Side-chain changes in a minibinder directed at an SMI1/KNR4 family protein

The target was an SMI1/KNR4 family protein from Planctomycetia, and the sequence used may represent one domain of it. Its site combined a loop bearing a tryptophan and glycine with aromatic side chains and many acidic groups on the surrounding strands, helices and loops.

Target sequence: MMGALNEKILAAVLAHEDTNLSPPATVKAIDAFEKKHNFRFPLSHREFLLQGNGGEVGYARLFGVGESDHMSLEWHVTEMRPELESMAQGPVMPFANDWGGSYFCYDLQKADSNGEYPVLFWNHEYSEEPEDLPLVWSDFAANFVEFLQKIIS

Starting design, a three-helix minibinder of 64 residues: MKRDKYYERQLEEIREYLGLDEEQYERLREIYEERRGESEAGDSESLSRSFKQMFKELREELAR

Computed backbone of the complex, before any changes:
Amino acid sequence: MMGALNEKILAAVLAHEDTNLSPPATVKAIDAFEKKHNFRFPLSHREFLLQGNGGEVGYARLFGVGESDHMSLEWHVTEMRPELESMAQGPVMPFANDWGGSYFCYDLQKADSNGEYPVLFWNHEYSEEPEDLPLVWSDFAANFVEFLQKIIS
Amino acid sequence: MKRDKYYERQLEEIREYLGLDEEQYERLREIYEERRGESEAGDSESLSRSFKQMFKELREELAR
């Protein structure tokens, strides 16, 4: 597979019974989001968006690029990123959620040598009480590819 | 599992995503409450899998 997203993993995701993706994102829409938010998609995620602009993947909801609605990255970045970052040790980028109100986010301070970020899980159930805040974040996956593999398992 | 603003927002997003009418939305809320009552704290994966199965069933009904 060219880039970080290999053909075998992509095929497994697309064949999974719980996958329902929007049509492919355009390069223009991806680039516009990156410029607006000073963010660069990991190559694996960019390649995925070019196959399908978000939607249902395994048990998760992945957000897409484009106009702001409840399935868009723009909506969730606008509505949630400041609050998520207020509870984080550094900048994060929400990109998916679990259908229950909790979020999967990139840890932007920890890019690897290929520009891939670790994936963290923010659990809304621990977000309100001070004594729970140490539990609100947990490690989920080393990168976007591992994230995909876990949510379709 | 907590019934907080993030949970409530999620339900409204699902209503819009699936195009649910009022009766279908009330049914969604009942299922969510039942499944929340059965889940252990922090077991969001199991709950999400249950919700995903329900989405598939609702979508099939809407397609008829």

All structures and binding effects described here were computed, and none was measured. In the starting model, binder helices 1 and 3 both lay against target W99. Helix 1 also reached target M80, E83 and H124, while helix 3 ran past target D18, E56 and Y59. Each mutant was made from, and compared with, the current lead, initially the starting design.

The first mutant was Y6F/K52H. Binder Y6 lay among target M80, G101, W122 and H124 and hydrogen-bonded to E83, while binder K52 touched target D18 and formed a salt bridge with E56. The predicted effect was positive, and this became the current lead. F6 lost the hydrogen bond but kept most of the packing, and H52 met target D18, Y59 and W99 and bonded to the G58 backbone. A compact ring may suit these aromatic neighbors, although neither change was isolated.

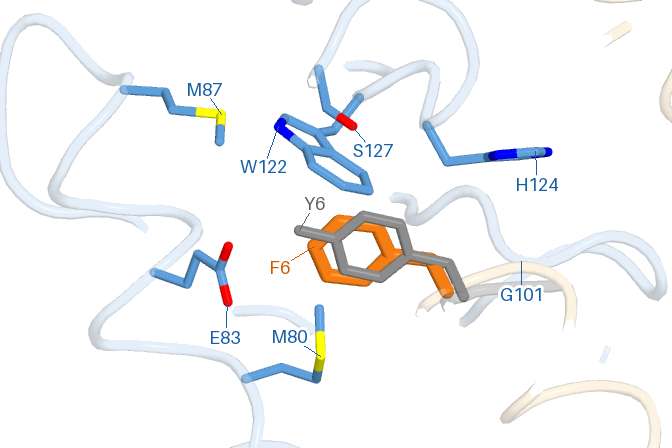
Y6F near target M80, E83 and W122, with the old side chain gray, the new one orange and target residues blue. Each close-up shows one of several predicted models, with close polar atoms joined by dashes; the text counts only contacts that most of the models share.

F6Y/S48F/H52R altered those two positions again, along with S48 in helix 3, which rested on target Y59 and hydrogen-bonded to D98. Predicted affinity was lower. Y6 regained its bond to target E83 and F48 reached target F121, but the bond to D98 disappeared. R52 paired with target D18 while leaving G58 and W99. Bulk at position 48 or loss of the histidine contacts could be responsible.

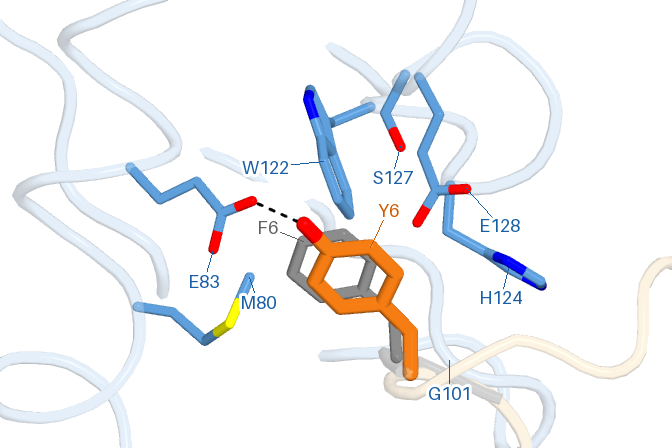
F6Y among target M80, E83, W122 and H124.

In R9F/L47Y, the original R9 of helix 1 lay against target W75, and L47 of helix 3 only grazed target E125. The mutant came out behind in the prediction. F9 added target M80 and Y47 hydrogen-bonded to target E125, but binder M1, K2 and F6 each lost a contact. The larger rings may have unsettled the binder's N-terminal end.

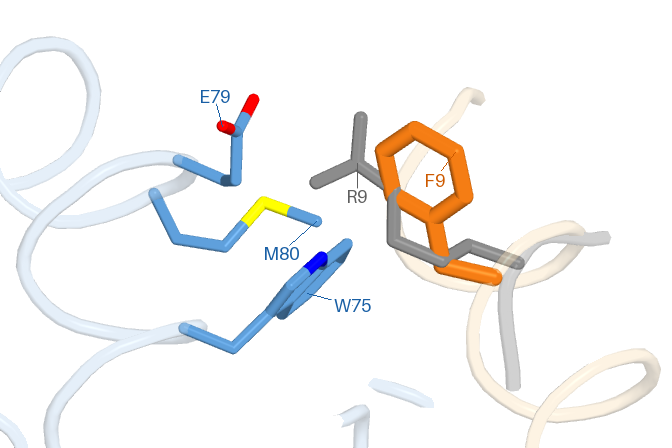
R9F beside target W75, E79 and M80.

D4T/F6Y/H52F combined changes to the rings facing target M80 and Y59 with replacement of D4, a loop residue bonded to target H124 and close to the like charge of E128. Predicted affinity was about the same, and the current lead was kept. T4 preserved the hydrogen bond without the charge, Y6 bonded to target E83, and F52 lost the bond to target G58. Gains and losses may have cancelled.

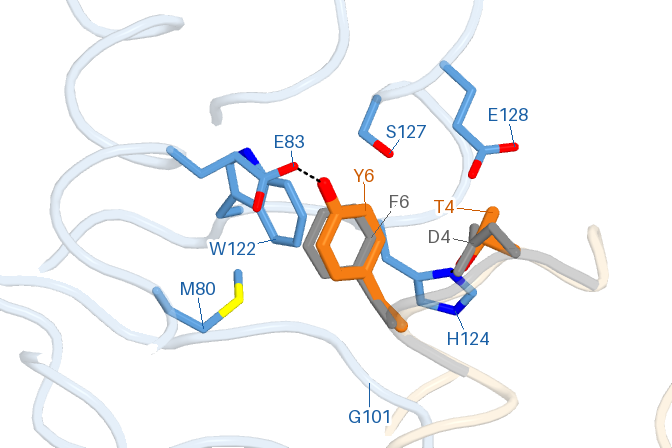
F6Y and D4T with target E83, H124 and E128.

D4T/F6Y/Q10M repeated the two changes beside target H124 and replaced Q10 of helix 1, which hydrogen-bonded to target N97 and lay over W99, G100 and G101. The combination was computed to be favorable and became the current lead. T4 and Y6 bonded as before, and M10 covered the same target stretch and touched R61, without the N97 bond. Flexible, nonpolar methionine plausibly suits a surface of tryptophan and glycine, although retaining H52 also distinguished this mutant from the preceding one.

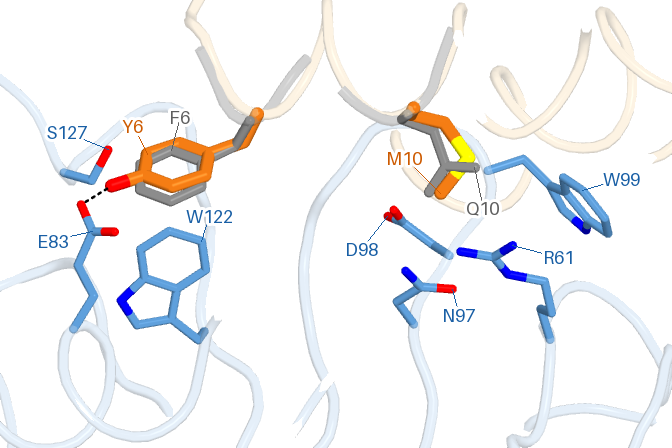
F6Y and Q10M with target R61, E83, N97 and W99.

T4N/S48N exchanged two small hydroxyl residues, bonded respectively to target H124 and D98, for amides. Its predicted effect was negative. N4 added a bond to the target H124 backbone, whereas N48 reached target F121 and lost the D98 bond. Position 48 may have had too little room for the amide.

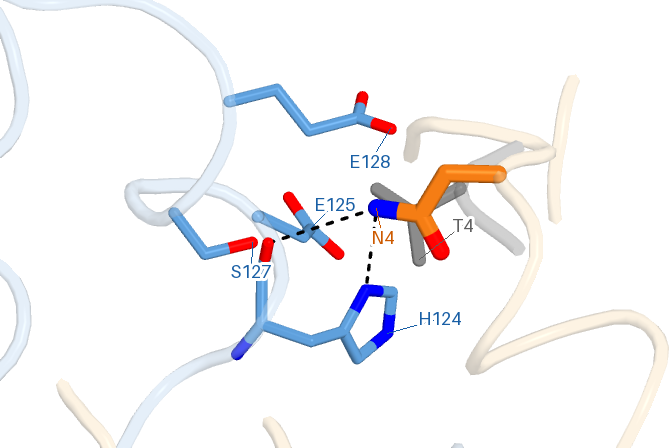
T4N near target H124, E125 and E128.

L47P/F55P placed prolines in helix 3, where L47 had brushed target N123 and E125 and F55 had rested on target E56 and W99. The pair was computed to be unfavorable. P55 kept those neighbors and P47 met target Y59, F104, F121 and F140, while binder S44 and E45 lost contacts. Proline cannot donate a backbone hydrogen bond, so the helix was probably distorted or displaced.

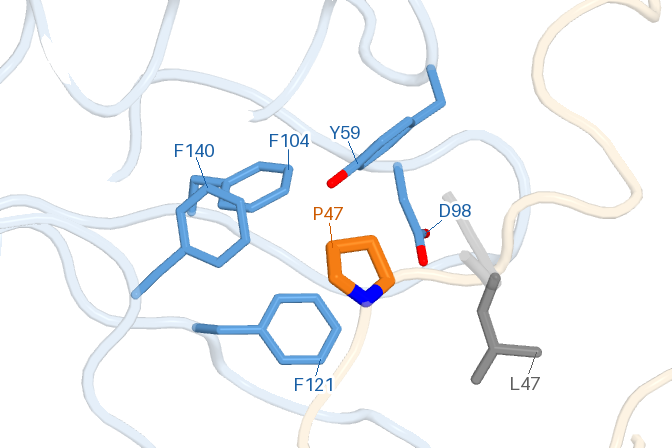
L47P near target Y59, F104, F121 and F140, with the old binder laid onto the new pose.

E13A/I14V/R49Q involved E13, salt-bridged to target R61; I14, against target W99; and R49, which lay on target Y59 and bonded to the S153 backbone. Predicted affinity was lower. The shorter side chains still touched target H70, W99 and Y59, respectively, but the salt bridge and backbone bond were gone, which likely accounts for the cost.

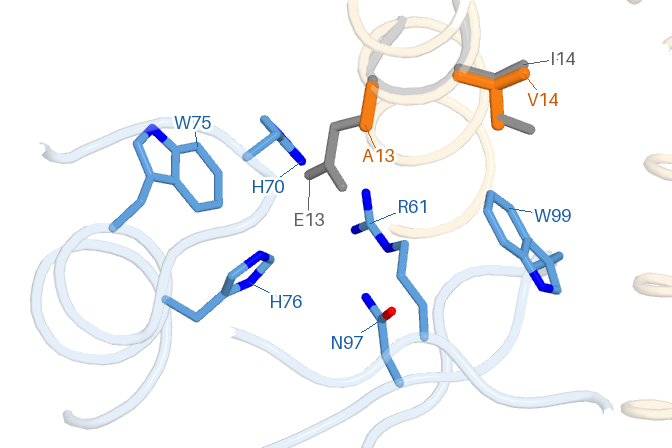
E13A and I14V with target R61, H70 and W99.

In M1V/Y7G, the terminal M1 had only skimmed target E125, and Y7 of helix 1 had made marginal contact with target G100 and H124. This mutant came out ahead in the prediction and became the current lead. Neither new residue engaged the target appreciably, and binder K2 lost its contacts, but Y32 of binder helix 2 gained hydrogen bonds to target H124 and the G100 backbone. Removing the ring at position 7 may have let Y32 settle there.

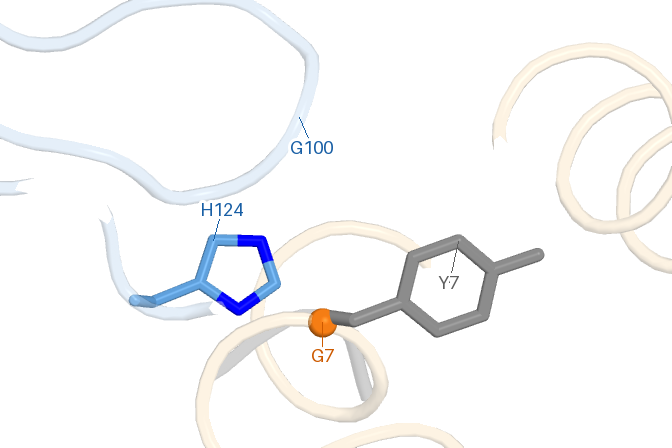
Y7G beside target G100 and H124.

T4I/S44L replaced T4, bonded to target H124, and S44, a helix 3 residue touching target F121. The predicted effect was negative. L44 gained no new partner, and I4 lost target H124 and scarcely reached E128, suggesting that this loop position benefits from a polar group.

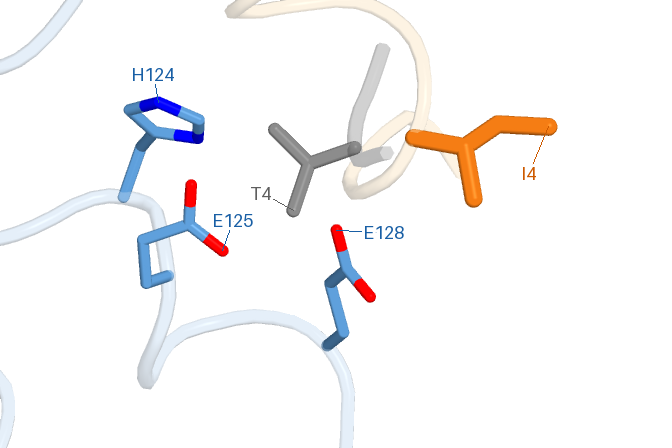
T4I with target H124, E125 and E128.

Y6L/E45N changed the tyrosine bonded to target E83 and the helix 3 glutamate that lay on target F140 and paired with K150. The mutant fell behind in the prediction. L6 retained target M80, W122 and H124 but not E83, and N45 exchanged its former contacts for a bond to target Y59. Loss of either the ring or the salt bridge could explain this.

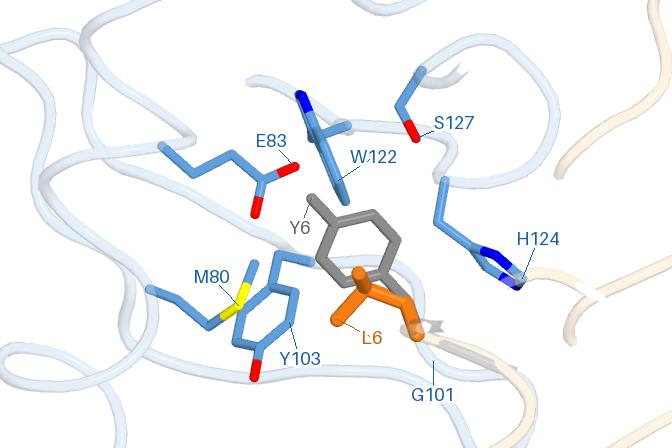
Y6L among target M80, E83, W122 and H124.

In K2R/S44P/S48A, K2 had no lasting partner, S44 touched target F121, and S48 bonded to target D98. The predicted effect was neutral, leaving the current lead in place. R2 remained unengaged, P44 added target F140, and A48 kept only target Y59. The D98 bond was apparently dispensable, or the proline's packing compensated for it.

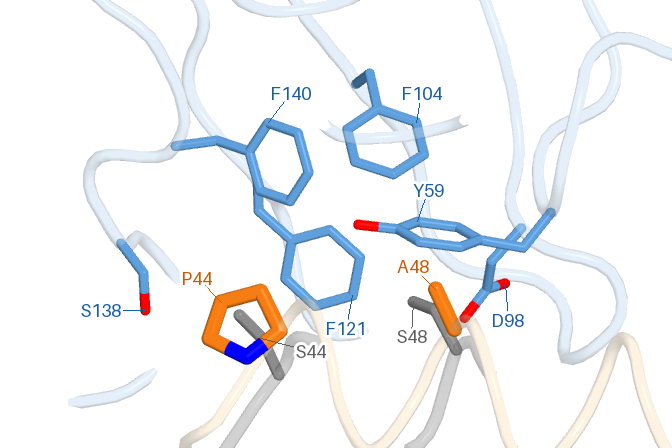
S48A and S44P near target Y59, D98, F121 and F140.

I14V/Q24K shortened the isoleucine against target W99 and changed a helix 2 residue outside the interface. Predicted affinity was essentially unchanged, and the mutant was not adopted. V14 still reached target W99 and K24 had no regular partner, which suggests that the earlier cost of E13A/I14V/R49Q arose at its charged positions.

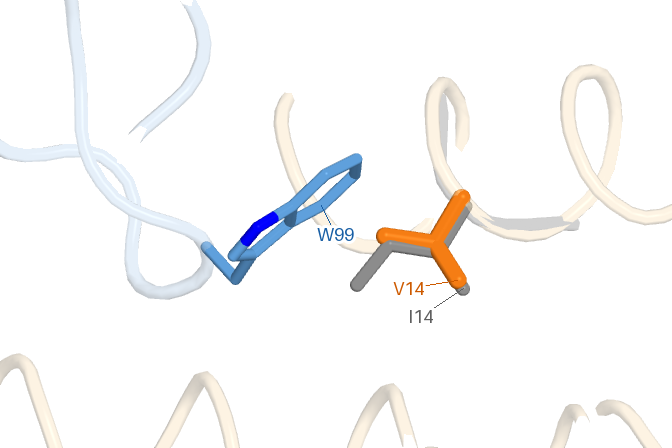
I14V against target W99.

E16H/S48H introduced histidines at E16, a helix 1 residue grazing target H70, and at S48, beside target Y59 and D98. The changes were computed to be unfavorable. H16 made no persistent contact. H48 kept the D98 bond and added target F104 and F121, but binder S44 and E45 lost their packing against target F121 and F140, again suggesting crowding.

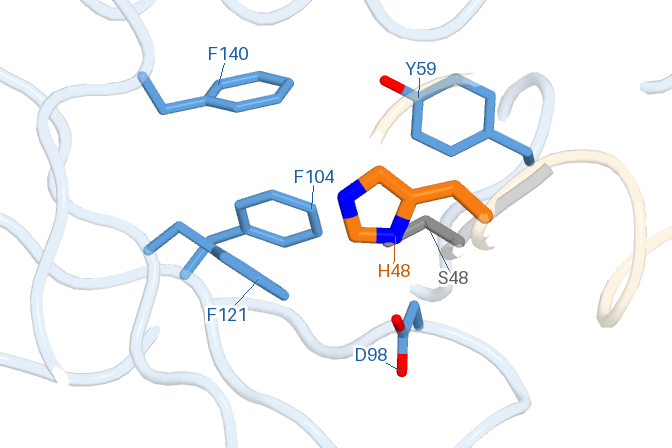
S48H among target Y59, D98, F104 and F121.

Y32D/A41Q/S48N altered the tyrosine bonded to target G100 and H124, an unengaged loop alanine, and the serine bonded to target D98. Predicted affinity was much lower. N48 kept that bond this time, but neither D32 nor Q41 held the target, and binder F51 and H52 lost target G100 and W99, respectively. Replacing a well-seated ring with a short carboxylate near an acidic surface probably contributed, though the change was not tested alone.

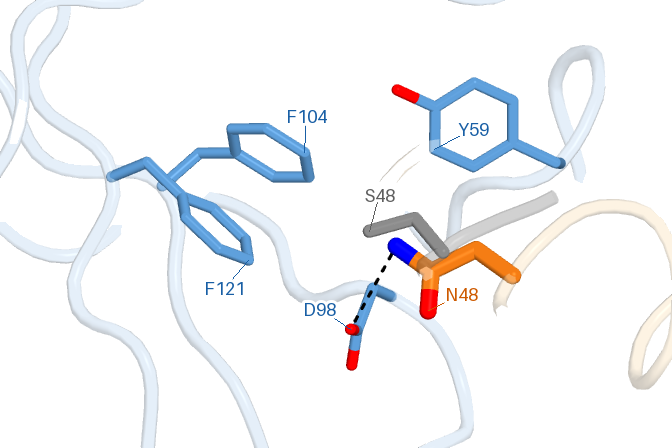
S48N beside target Y59, D98 and F121.

S44P/S48A revisited the serines facing target F121 and D98, with K2 left intact. It came out level in the prediction, and the current lead stayed. P44 again added target F140 and A48 touched only target Y59, so the earlier K2R appeared to have mattered little.

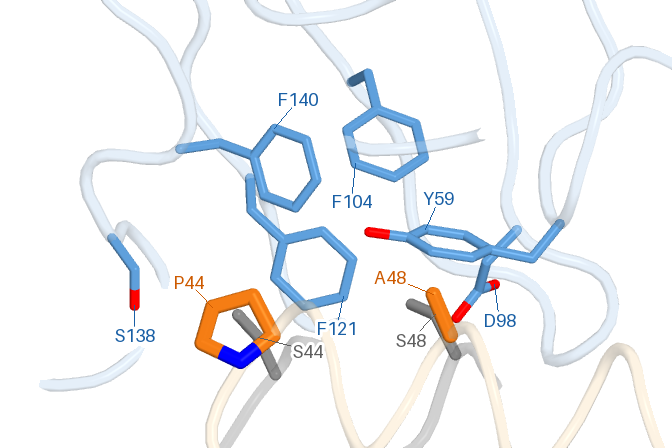
S48A and S44P with target Y59, D98, F121 and F140.

K5R/E13A/R49Y changed K5 and E13, the helix 1 partners of target E83 and R61, and R49, bonded to the target S153 backbone. The predicted effect was strongly negative. R5 preserved the lysine's contacts, but A13 lost its salt bridge and Y49 retained only target Y59. Binder Y17 also lost target E56 and W99, which may explain why the cost exceeded that of E13A/I14V/R49Q.

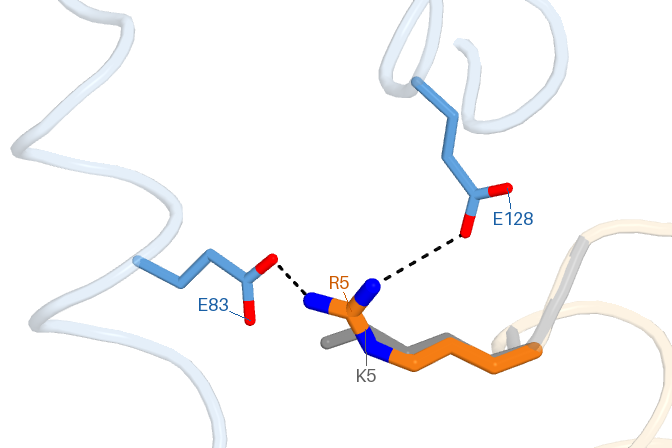
K5R near target E83 and E128.

R9V/E45R replaced the arginine lying on target W75 and the glutamate paired with target K150. This mutant came out far behind in the prediction. V9 hardly reached target W75, and although R45 bonded to target S153 and the K150 backbone, it placed a positive charge beside that lysine. Repulsion and lost packing, including that of binder Y17 against target W99, probably outweighed the new bonds.

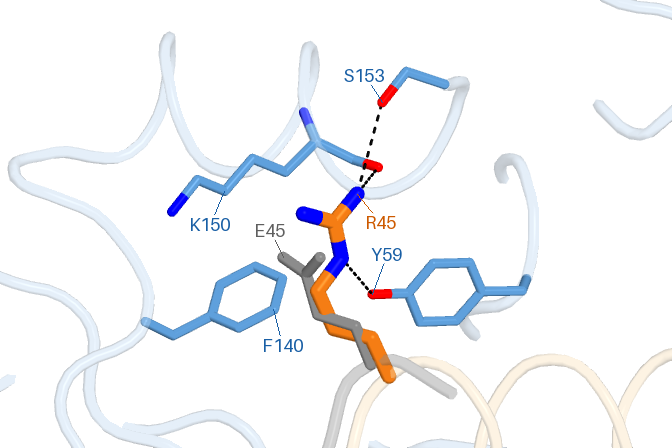
E45R with target Y59, F140, K150 and S153.

The best design overall was the lead established by M1V/Y7G, which differed from the start by M1V/D4T/Y7G/Q10M/K52H, position 6 having returned to tyrosine. It came out far ahead of the starting design in the prediction, and its interface was modelled with confidence.

Final sequence: VKRTKYGERMLEEIREYLGLDEEQYERLREIYEERRGESEAGDSESLSRSFHQMFKELREELAR

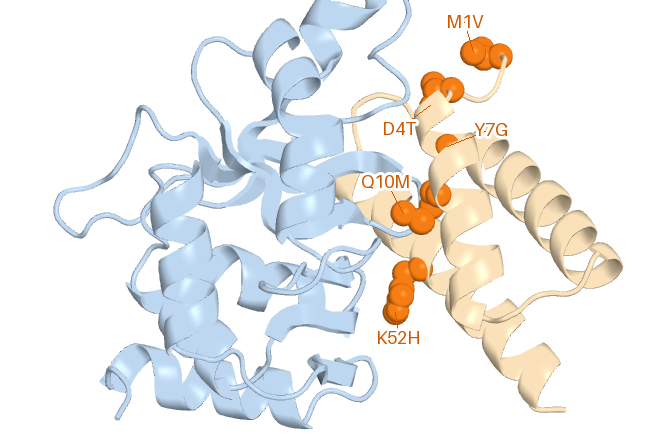
The final complex, with the target pale blue, the binder pale orange and side chains differing from the start as orange spheres.

Taken together, the predictions favor a binder that surrounds target W99 and G100 with nonpolar and aromatic side chains, here M10, I14, Y17, F51 and F55, with valine tolerated at 14. They also favor rings that can hydrogen-bond at the edges of this patch: binder Y32 toward target G100 and H124, H52 toward target G58, and Y6 toward target E83, although phenylalanine also served at 6. A small polar residue appears to suit binder position 4, and glycine at 7 may leave room for Y32. Because the changes came in groups, these assignments remain inferences.

Around this core, the predictions favor keeping binder E13 and E45 opposite target R61 and K150, and binder R9 and R49 against target W75 and S153. They disfavor anything larger than serine at binder position 48, an acid at 32, a positive charge facing target K150, and prolines at 47 and 55 within helix 3, even when such changes add contacts.